The target was the head decoration protein.

Target sequence: MNGHTPFAGNVDLGTYSPVHLFAGSADIVTDHFPVGANLAQYQVFAVNAAGAAVPHDPTASDGTEKAVGITLYAVTQSAGGNVAGYIGGDFNHEVLVWHSSLDTLAKRKAAFLRTNIAIKSLL

Starting minibinder sequence: QEISKDIIDTLKFIVKNLIDDVKAKKKKNGKDNDKDLKILEKILKKAEDGDEGDAEEIIELLKEFLKKNGAENADNIIKFLQDLWEEYKEKEKQ

A model of the two together, with the target as the first chain:
């Protein structure tokens, strides 16, 4: 019949008009990390000294200034456990959550320059 | 077409991560979560057997698993699964 199945219970309005996370055909690479802080969905994250995922902060000097990946979903630290993240692939920068200082495509590309993630604009 | 592959690969990883979490809780607590593991392993096998047209069914199975288990992050994972489904539908219209 139709392939559309609406989610019951209504999560957030989801008014992100077109959801275009993937920005190319590069193979995606995923991994999981201990949760080190509350993380948003599609959060650009870094790994702290304990090996846990925290929001990327390019102004830091403790290692968390080095972007590692992008979370798939939001998590709270109180739940413990791991969060799933992409550590490779081609992603549309417009759907990701960035530190406020990374406000241009050029800065965002630079944050992932030495990684297996390519940051792109659609088209 | 390629979006279906990306969705399936992402779904496989989510299922594997959930399996790992269930196994880690068994090791830590000694709790046997055999029922949950069987459900997740069936979902993983469906994704690995890899009819790319099955993404909708796999997403529905994962949503139902997550709703029944009530984990705090379950709603967030379901929201991500909805994002994947919406991206698939959007690409199909083009």
């Amino acid at each position: 019949m139709n392939g559309h199945t609406p989610f019951a219970g209504n999560v957030d309005l989801g008014t992100y008009s077109p959801v275009h996370l993937f920005a190319g055909s590069a193979d995606i690479v995923t991994d999981h990390f201990p949760v080190g802080a509350n993380l948003a969905q599609y959060q650009v994250f870094a790994v702290n000294a304990a090996g846990a995922a925290v929001p990327h902060d390019p102004t830091a000097s403790d290692g968390t200034e080095k972007a590692v990946g992008i979370t798939l979903y939001a998590v709270t630290q109180s739940a413990g456990g791991n969060v799933a993240g992409y550590i490779g692939g081609d992603f549309n920068h417009e759907v990701l959550v960035w530190h406020s200082s990374l406000d241009t495509l050029a800065k965002r590309k630079a944050a992932f320059l030495r990684t297996n993630i390519a940051i792109k604009s659609l088209l | 077409q390629e979006i279906s592959k990306d969705i399936i690969d992402t779904l496989k990883f989510i299922v594997k991560n959930l399996i790992d979490d269930v196994k880690a809780k068994k090791k830590k607590n000694g709790k046997d979560n055999d029922k949950d593991l069987k459900i997740l392993e069936k979902i993983l096998k469906k994704a690995e057997d890899g009819d790319e047209g099955d993404a909708e069914e796999i997403i529905e199975l994962l949503k139902e698993f997550l709703k029944k288990n009530g984990a705090e992050n379950a709603d967030n994972i379901i929201k991500f699964l909805q994002d994947l489904w919406e991206e698939y539908k959007e690409k199909e219209k083009q």

All structures and binding effects described here were computational predictions, not experimental measurements.

The first mutant combined F80N and K89Y in the binder's fourth helix, and computed binding went down sharply. F80 had rested against target Y42 and L72, whereas K89 had no lasting contact. The mutant could not be placed reliably, plausibly because a small polar amide covered that hydrophobic patch poorly. The starting design remained the baseline.

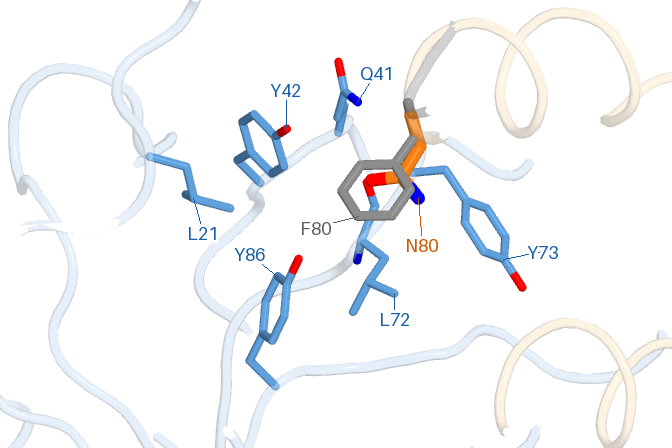
F80N near target Y42, L72 and Y73, with the old side chain gray, the new one orange and target residues blue. These views use one predicted model apiece and draw its polar contacts as dashes; the text goes by what most predictions agree on, which may be fewer bonds.

N73Y with W85Y, in the same helix, also sent computed binding far down. N73 had lain against target V75, and W85 had no consistent partner. No dependable pose emerged, so the contacts could not show which tyrosine was responsible.

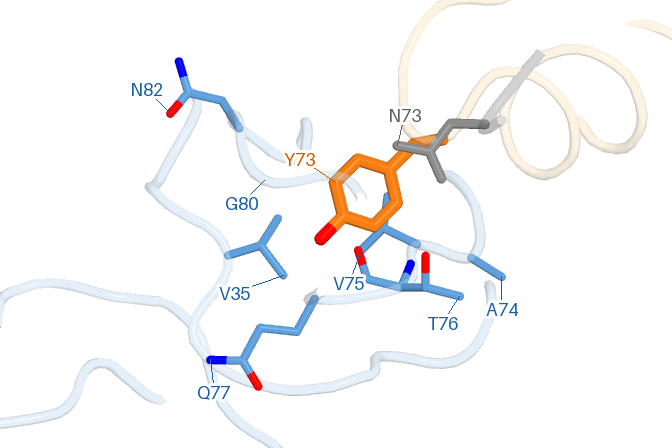
N73Y overlaid on the earlier pose, near target A74, V75 and T76.

With D6N alone, in the first helix, computed binding went up. The aspartate had simply leaned on target F22. The asparagine kept that contact, added target I28, and hydrogen-bonded to the backbone of A26 and I28. An amide can donate hydrogen bonds as well as accept them, which probably suited this loop better than a carboxylate did. This mutant became the baseline.

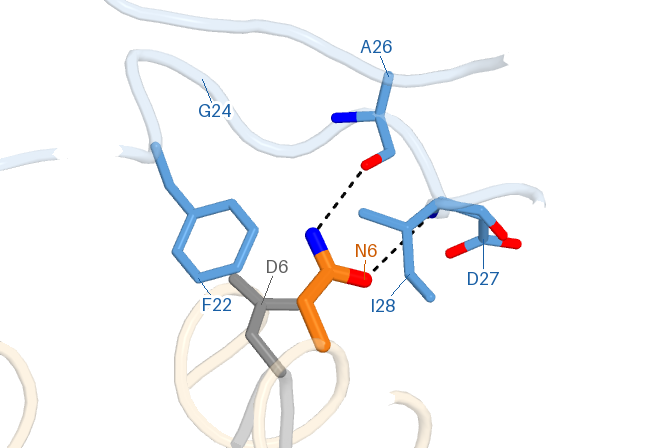
D6N beside target F22, A26 and I28.

Pairing D9E in the first helix with E72R in a loop drove computed binding steeply down. D9 had touched target I28, and E72 target A79. One substitution lengthened an acid and the other reversed a charge, but without a credible pose their effects could not be separated.

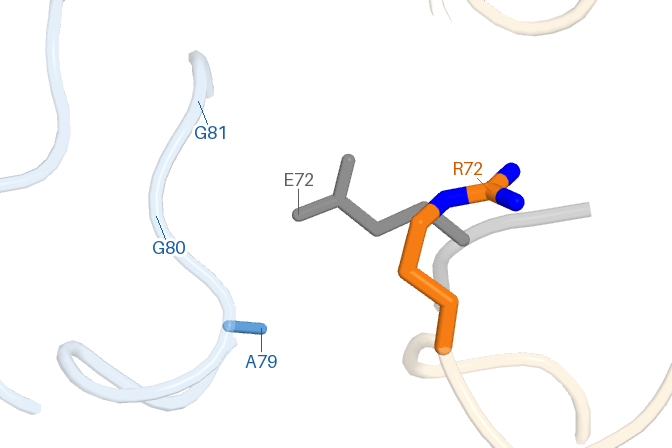
E72R near target A79, G80 and G81.

D83L, in the fourth helix, brought computed binding down a long way. D83 had hydrogen-bonded to target Q41, which a leucine side chain cannot do. The mutant's placement was uncertain, but this single substitution suggested that the site needed a polar group.

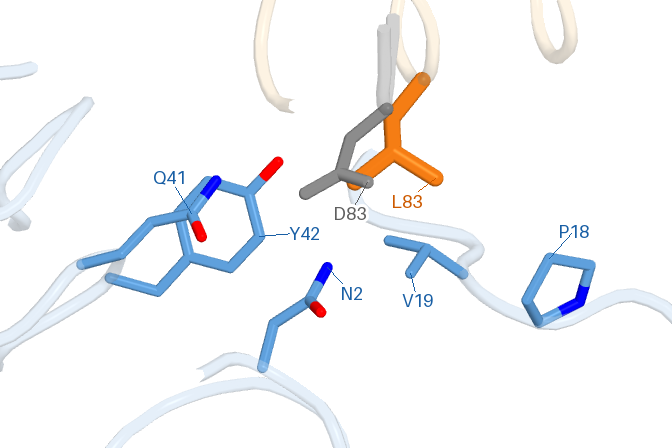
D83L superimposed on the earlier pose, beside target Q41 and Y42.

D9K and L61M together left computed binding essentially unchanged, and neither was kept. Lysine lay against target I28 as aspartate had, suggesting that this contact depended little on charge. Position 61, in the third helix, engaged the target in neither form. Elsewhere, binder K5 lost its salt bridge to target D27.

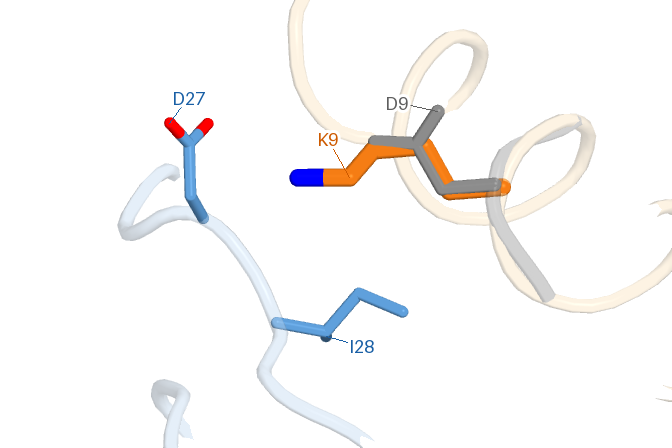
D9K next to target D27 and I28.

For F13L, in the first helix, computed binding went down. The phenylalanine had spanned target T30, D31, H32, L72 and A84, mostly strand residues. Leucine retained all but H32, so losing touch with that histidine was a plausible cause.

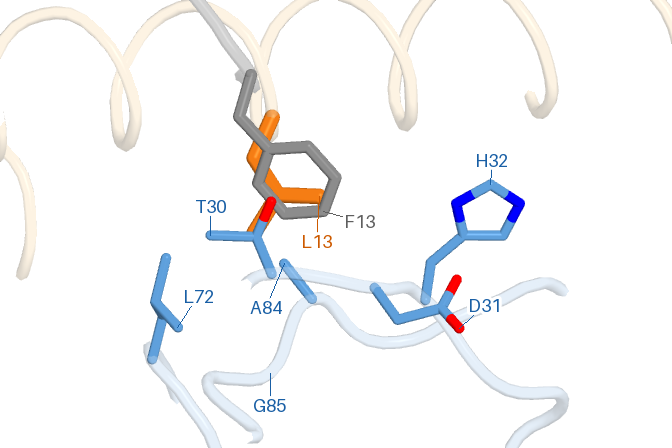
F13L among target T30, D31, H32, L72 and A84.

The next mutant carried K5R and F80Y, and computed binding dropped heavily. K5 had formed the salt bridge with target D27, while F80 sat against target Y42, L72 and Y73. An added hydroxyl might have been awkward in that patch, but there was no trustworthy pose, and the arginine could have contributed.

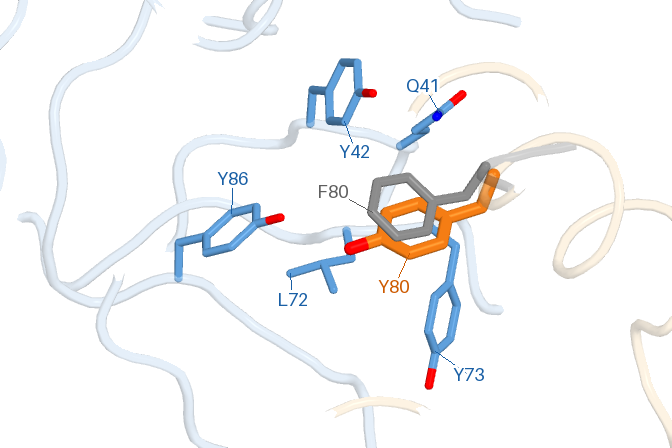
F80Y laid over the earlier pose, near target Y42, L72 and Y73.

With F80L and E90A, both in the fourth helix, computed binding held about level and the baseline stood. Leucine still covered target Y42 and L72, though not Y73, which binder N73 now touched. Position 90 traded target H20 for P18. An aromatic ring at position 80 thus seemed dispensable when a nonpolar side chain took its place.

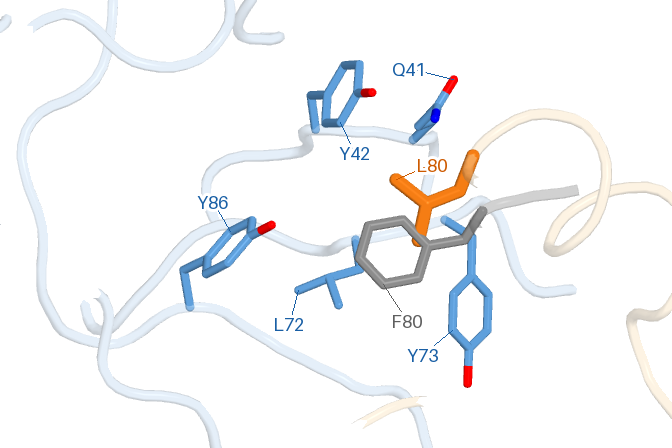
F80L beside target Y42, L72 and Y73.

N6V plus E86Y took computed binding far down. N6 had hydrogen-bonded to the target backbone at A26 and I28, whereas E86, in the fourth helix, had no regular partner. Valine's lack of an amide offered the simplest explanation, although the mutant gave no clear pose to confirm it.

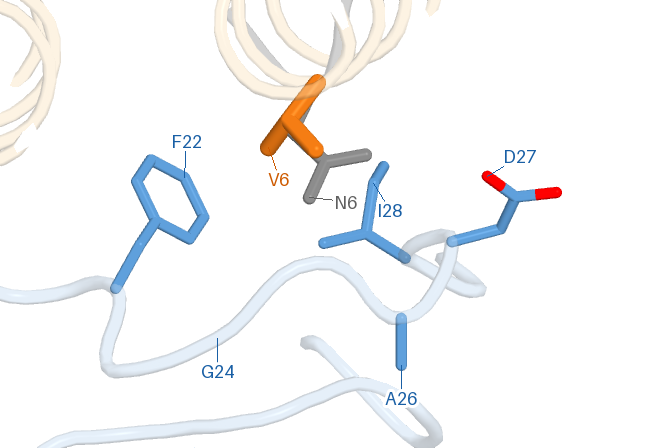
N6V overlaid on the earlier pose, near target F22, A26 and I28.

After K79Q and L84V in the fourth helix, computed binding fell sharply. K79 had only grazed target Q41, while L84 had rested on target F22. The shorter, branched valine might have reached less well or weakened the helix, but the pose was unresolved and neither substitution was tested alone.

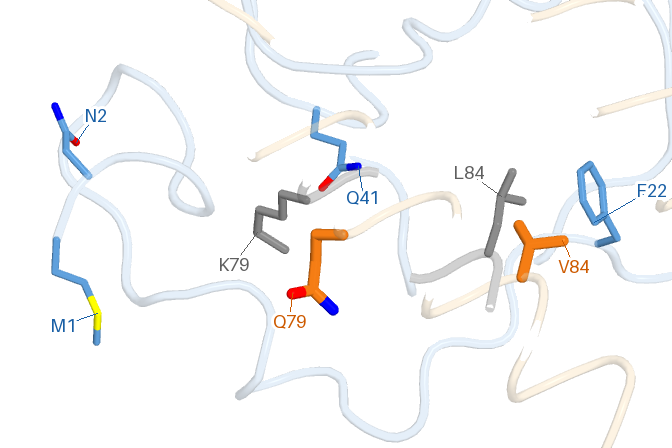
K79Q and L84V with target F22 and Q41.

Combining E86W and E87Y pushed computed binding a long way down. E87 had fitted against target H20, L21 and F22, hydrogen-bonding to the backbone of the latter two. In a shifted pose, tyrosine instead touched target F22 and I28 and bonded to the A26 backbone, while binder I3 and N6 lost F22. Position 86 still made no stable contact, which pointed tentatively to the loss of E87.

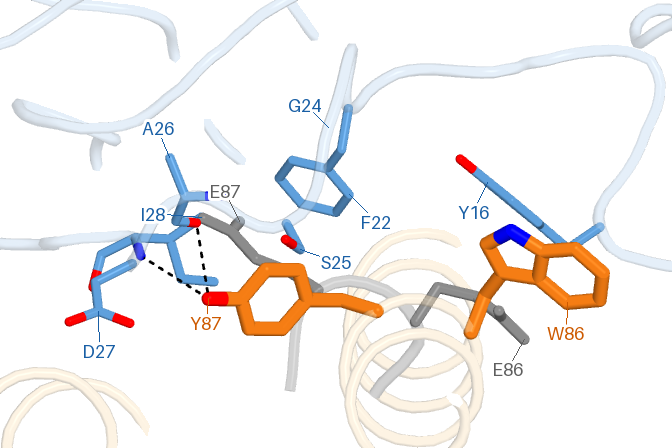
E87Y and E86W near target F22, A26 and I28, with the old binder laid onto the new pose.

When N6Y was paired with E90K, computed binding went down steeply. Tyrosine kept contact with target F22 and I28, but bonded to the backbone at S25 and A26 rather than A26 and I28. K90 touched target P18 and hydrogen-bonded to H20, and binder K5 lost its salt bridge. The missing I28 bond may have mattered, though the contacts did not readily explain so large a drop.

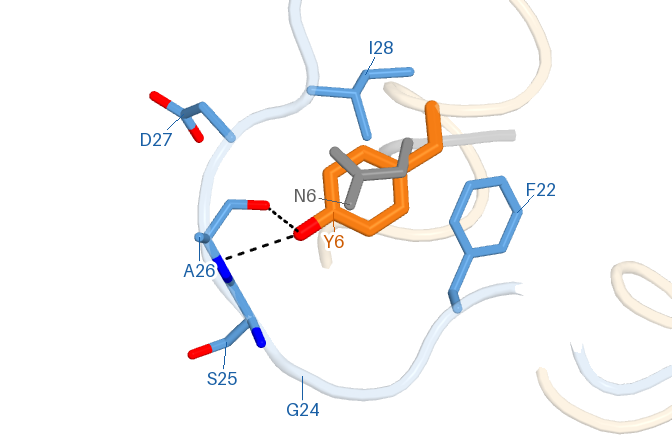
N6Y beside target F22, S25, A26 and I28.

N17T with Q82E moved computed binding up. In the first helix, N17 had merely brushed target H32 and A84, whereas threonine settled against H32 and hydrogen-bonded to it. Position 82, in the fourth helix, had no persistent contact before or after. A hydroxyl suited to the histidine ring was the likelier cause, although it was not isolated. Both substitutions joined D6N in the baseline.

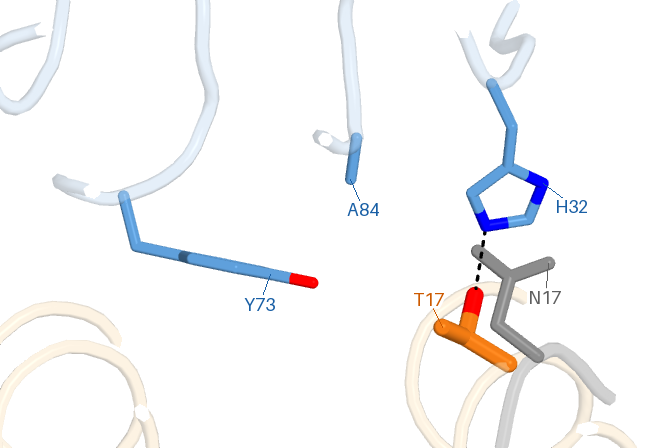
N17T near target H32, Y73 and A84.

With Q1S and F13E, computed binding went up again. The binder's first residue held no steady contact in either form. E13 gave up target L72 and A84 but hydrogen-bonded to T30 and to both the side chain and backbone of H32, despite the nearby negative charge of D31. Binder I14 picked up target L72, while binder I3, N6 and I7 lost target F22. The new polar bonds plausibly outweighed these costs, though Q1S could not be discounted. Both substitutions entered the baseline.

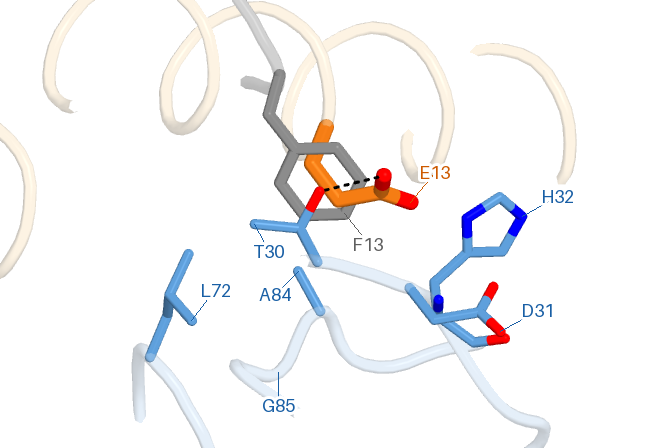
F13E beside target T30, D31 and H32.

D9K combined with N73Y made little difference to computed binding, so the baseline stayed. K9 hydrogen-bonded to the target backbone at I28. Y73 kept target V75 and reached A79 but lacked asparagine's bond to the T76 backbone, and binder E72 and D83 lost bonds to target S78 and Q41, respectively. Gains and losses may have cancelled. Tyrosine's acceptance here also cast some suspicion on W85Y in the second mutant.

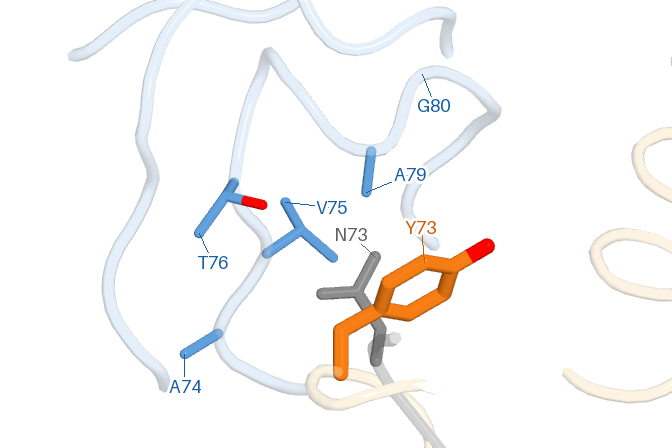
N73Y near target V75, T76 and A79.

F80L together with E87Y sent computed binding far down. F80 had covered target Y42 and L72, and E87 had gripped the target backbone at L21 and F22. No reliable pose was found. Since F80L had been tolerated earlier and both mutants containing E87Y fared badly, the tyrosine was the stronger suspect.

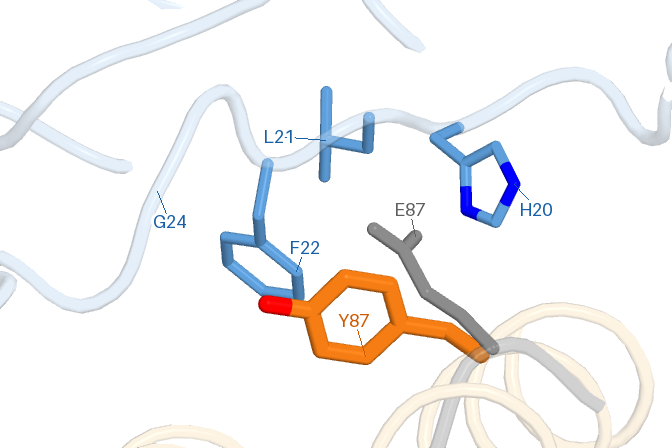
E87Y superimposed on the earlier pose, beside target H20, L21 and F22.

The best design therefore carried Q1S, D6N, F13E, N17T and Q82E. Its computed binding was far above that of the start, and its interface was predicted with confidence.

Final sequence: SEISKNIIDTLKEIVKTLIDDVKAKKKKNGKDNDKDLKILEKILKKAEDGDEGDAEEIIELLKEFLKKNGAENADNIIKFLEDLWEEYKEKEKQ

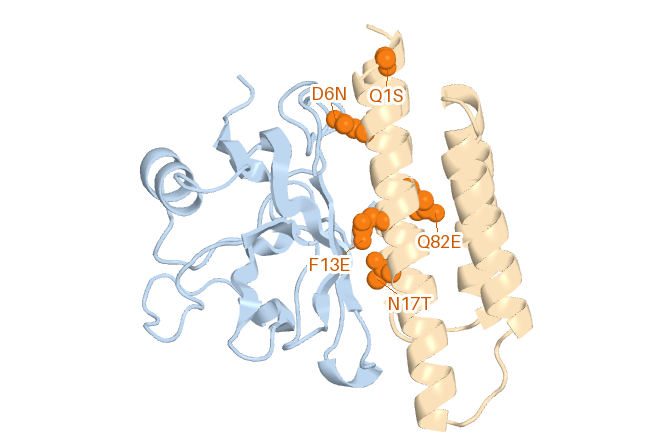
The final complex, with the target pale blue, the binder pale orange and side chains differing from the start as orange spheres.

The predictions favored a binder that met this target with its first and fourth helices. Along the first, they preferred well-placed polar groups: an amide at position 6 for the target backbone at A26 and I28, a glutamate at 13 for target T30 and H32, and a threonine at 17 against H32. Along the fourth, they favored a nonpolar phenylalanine or leucine at 80 over target Y42 and L72, an aspartate at 83 for target Q41, a leucine at 84 on target F22, and a glutamate at 87 for the target backbone at L21 and F22.

Binder positions 9, 73 and 90 accepted some variation. The predictions most clearly disfavored leucine at 13 or 83, each tested alone. On the weaker evidence of paired substitutions, they also argued against valine or tyrosine at 6, asparagine or tyrosine at 80, valine at 84 and tyrosine at 87. Broadly, they favored keeping hydrophobic cover on target F22, Y42 and L72 without trading the surrounding hydrogen bonds for extra bulk.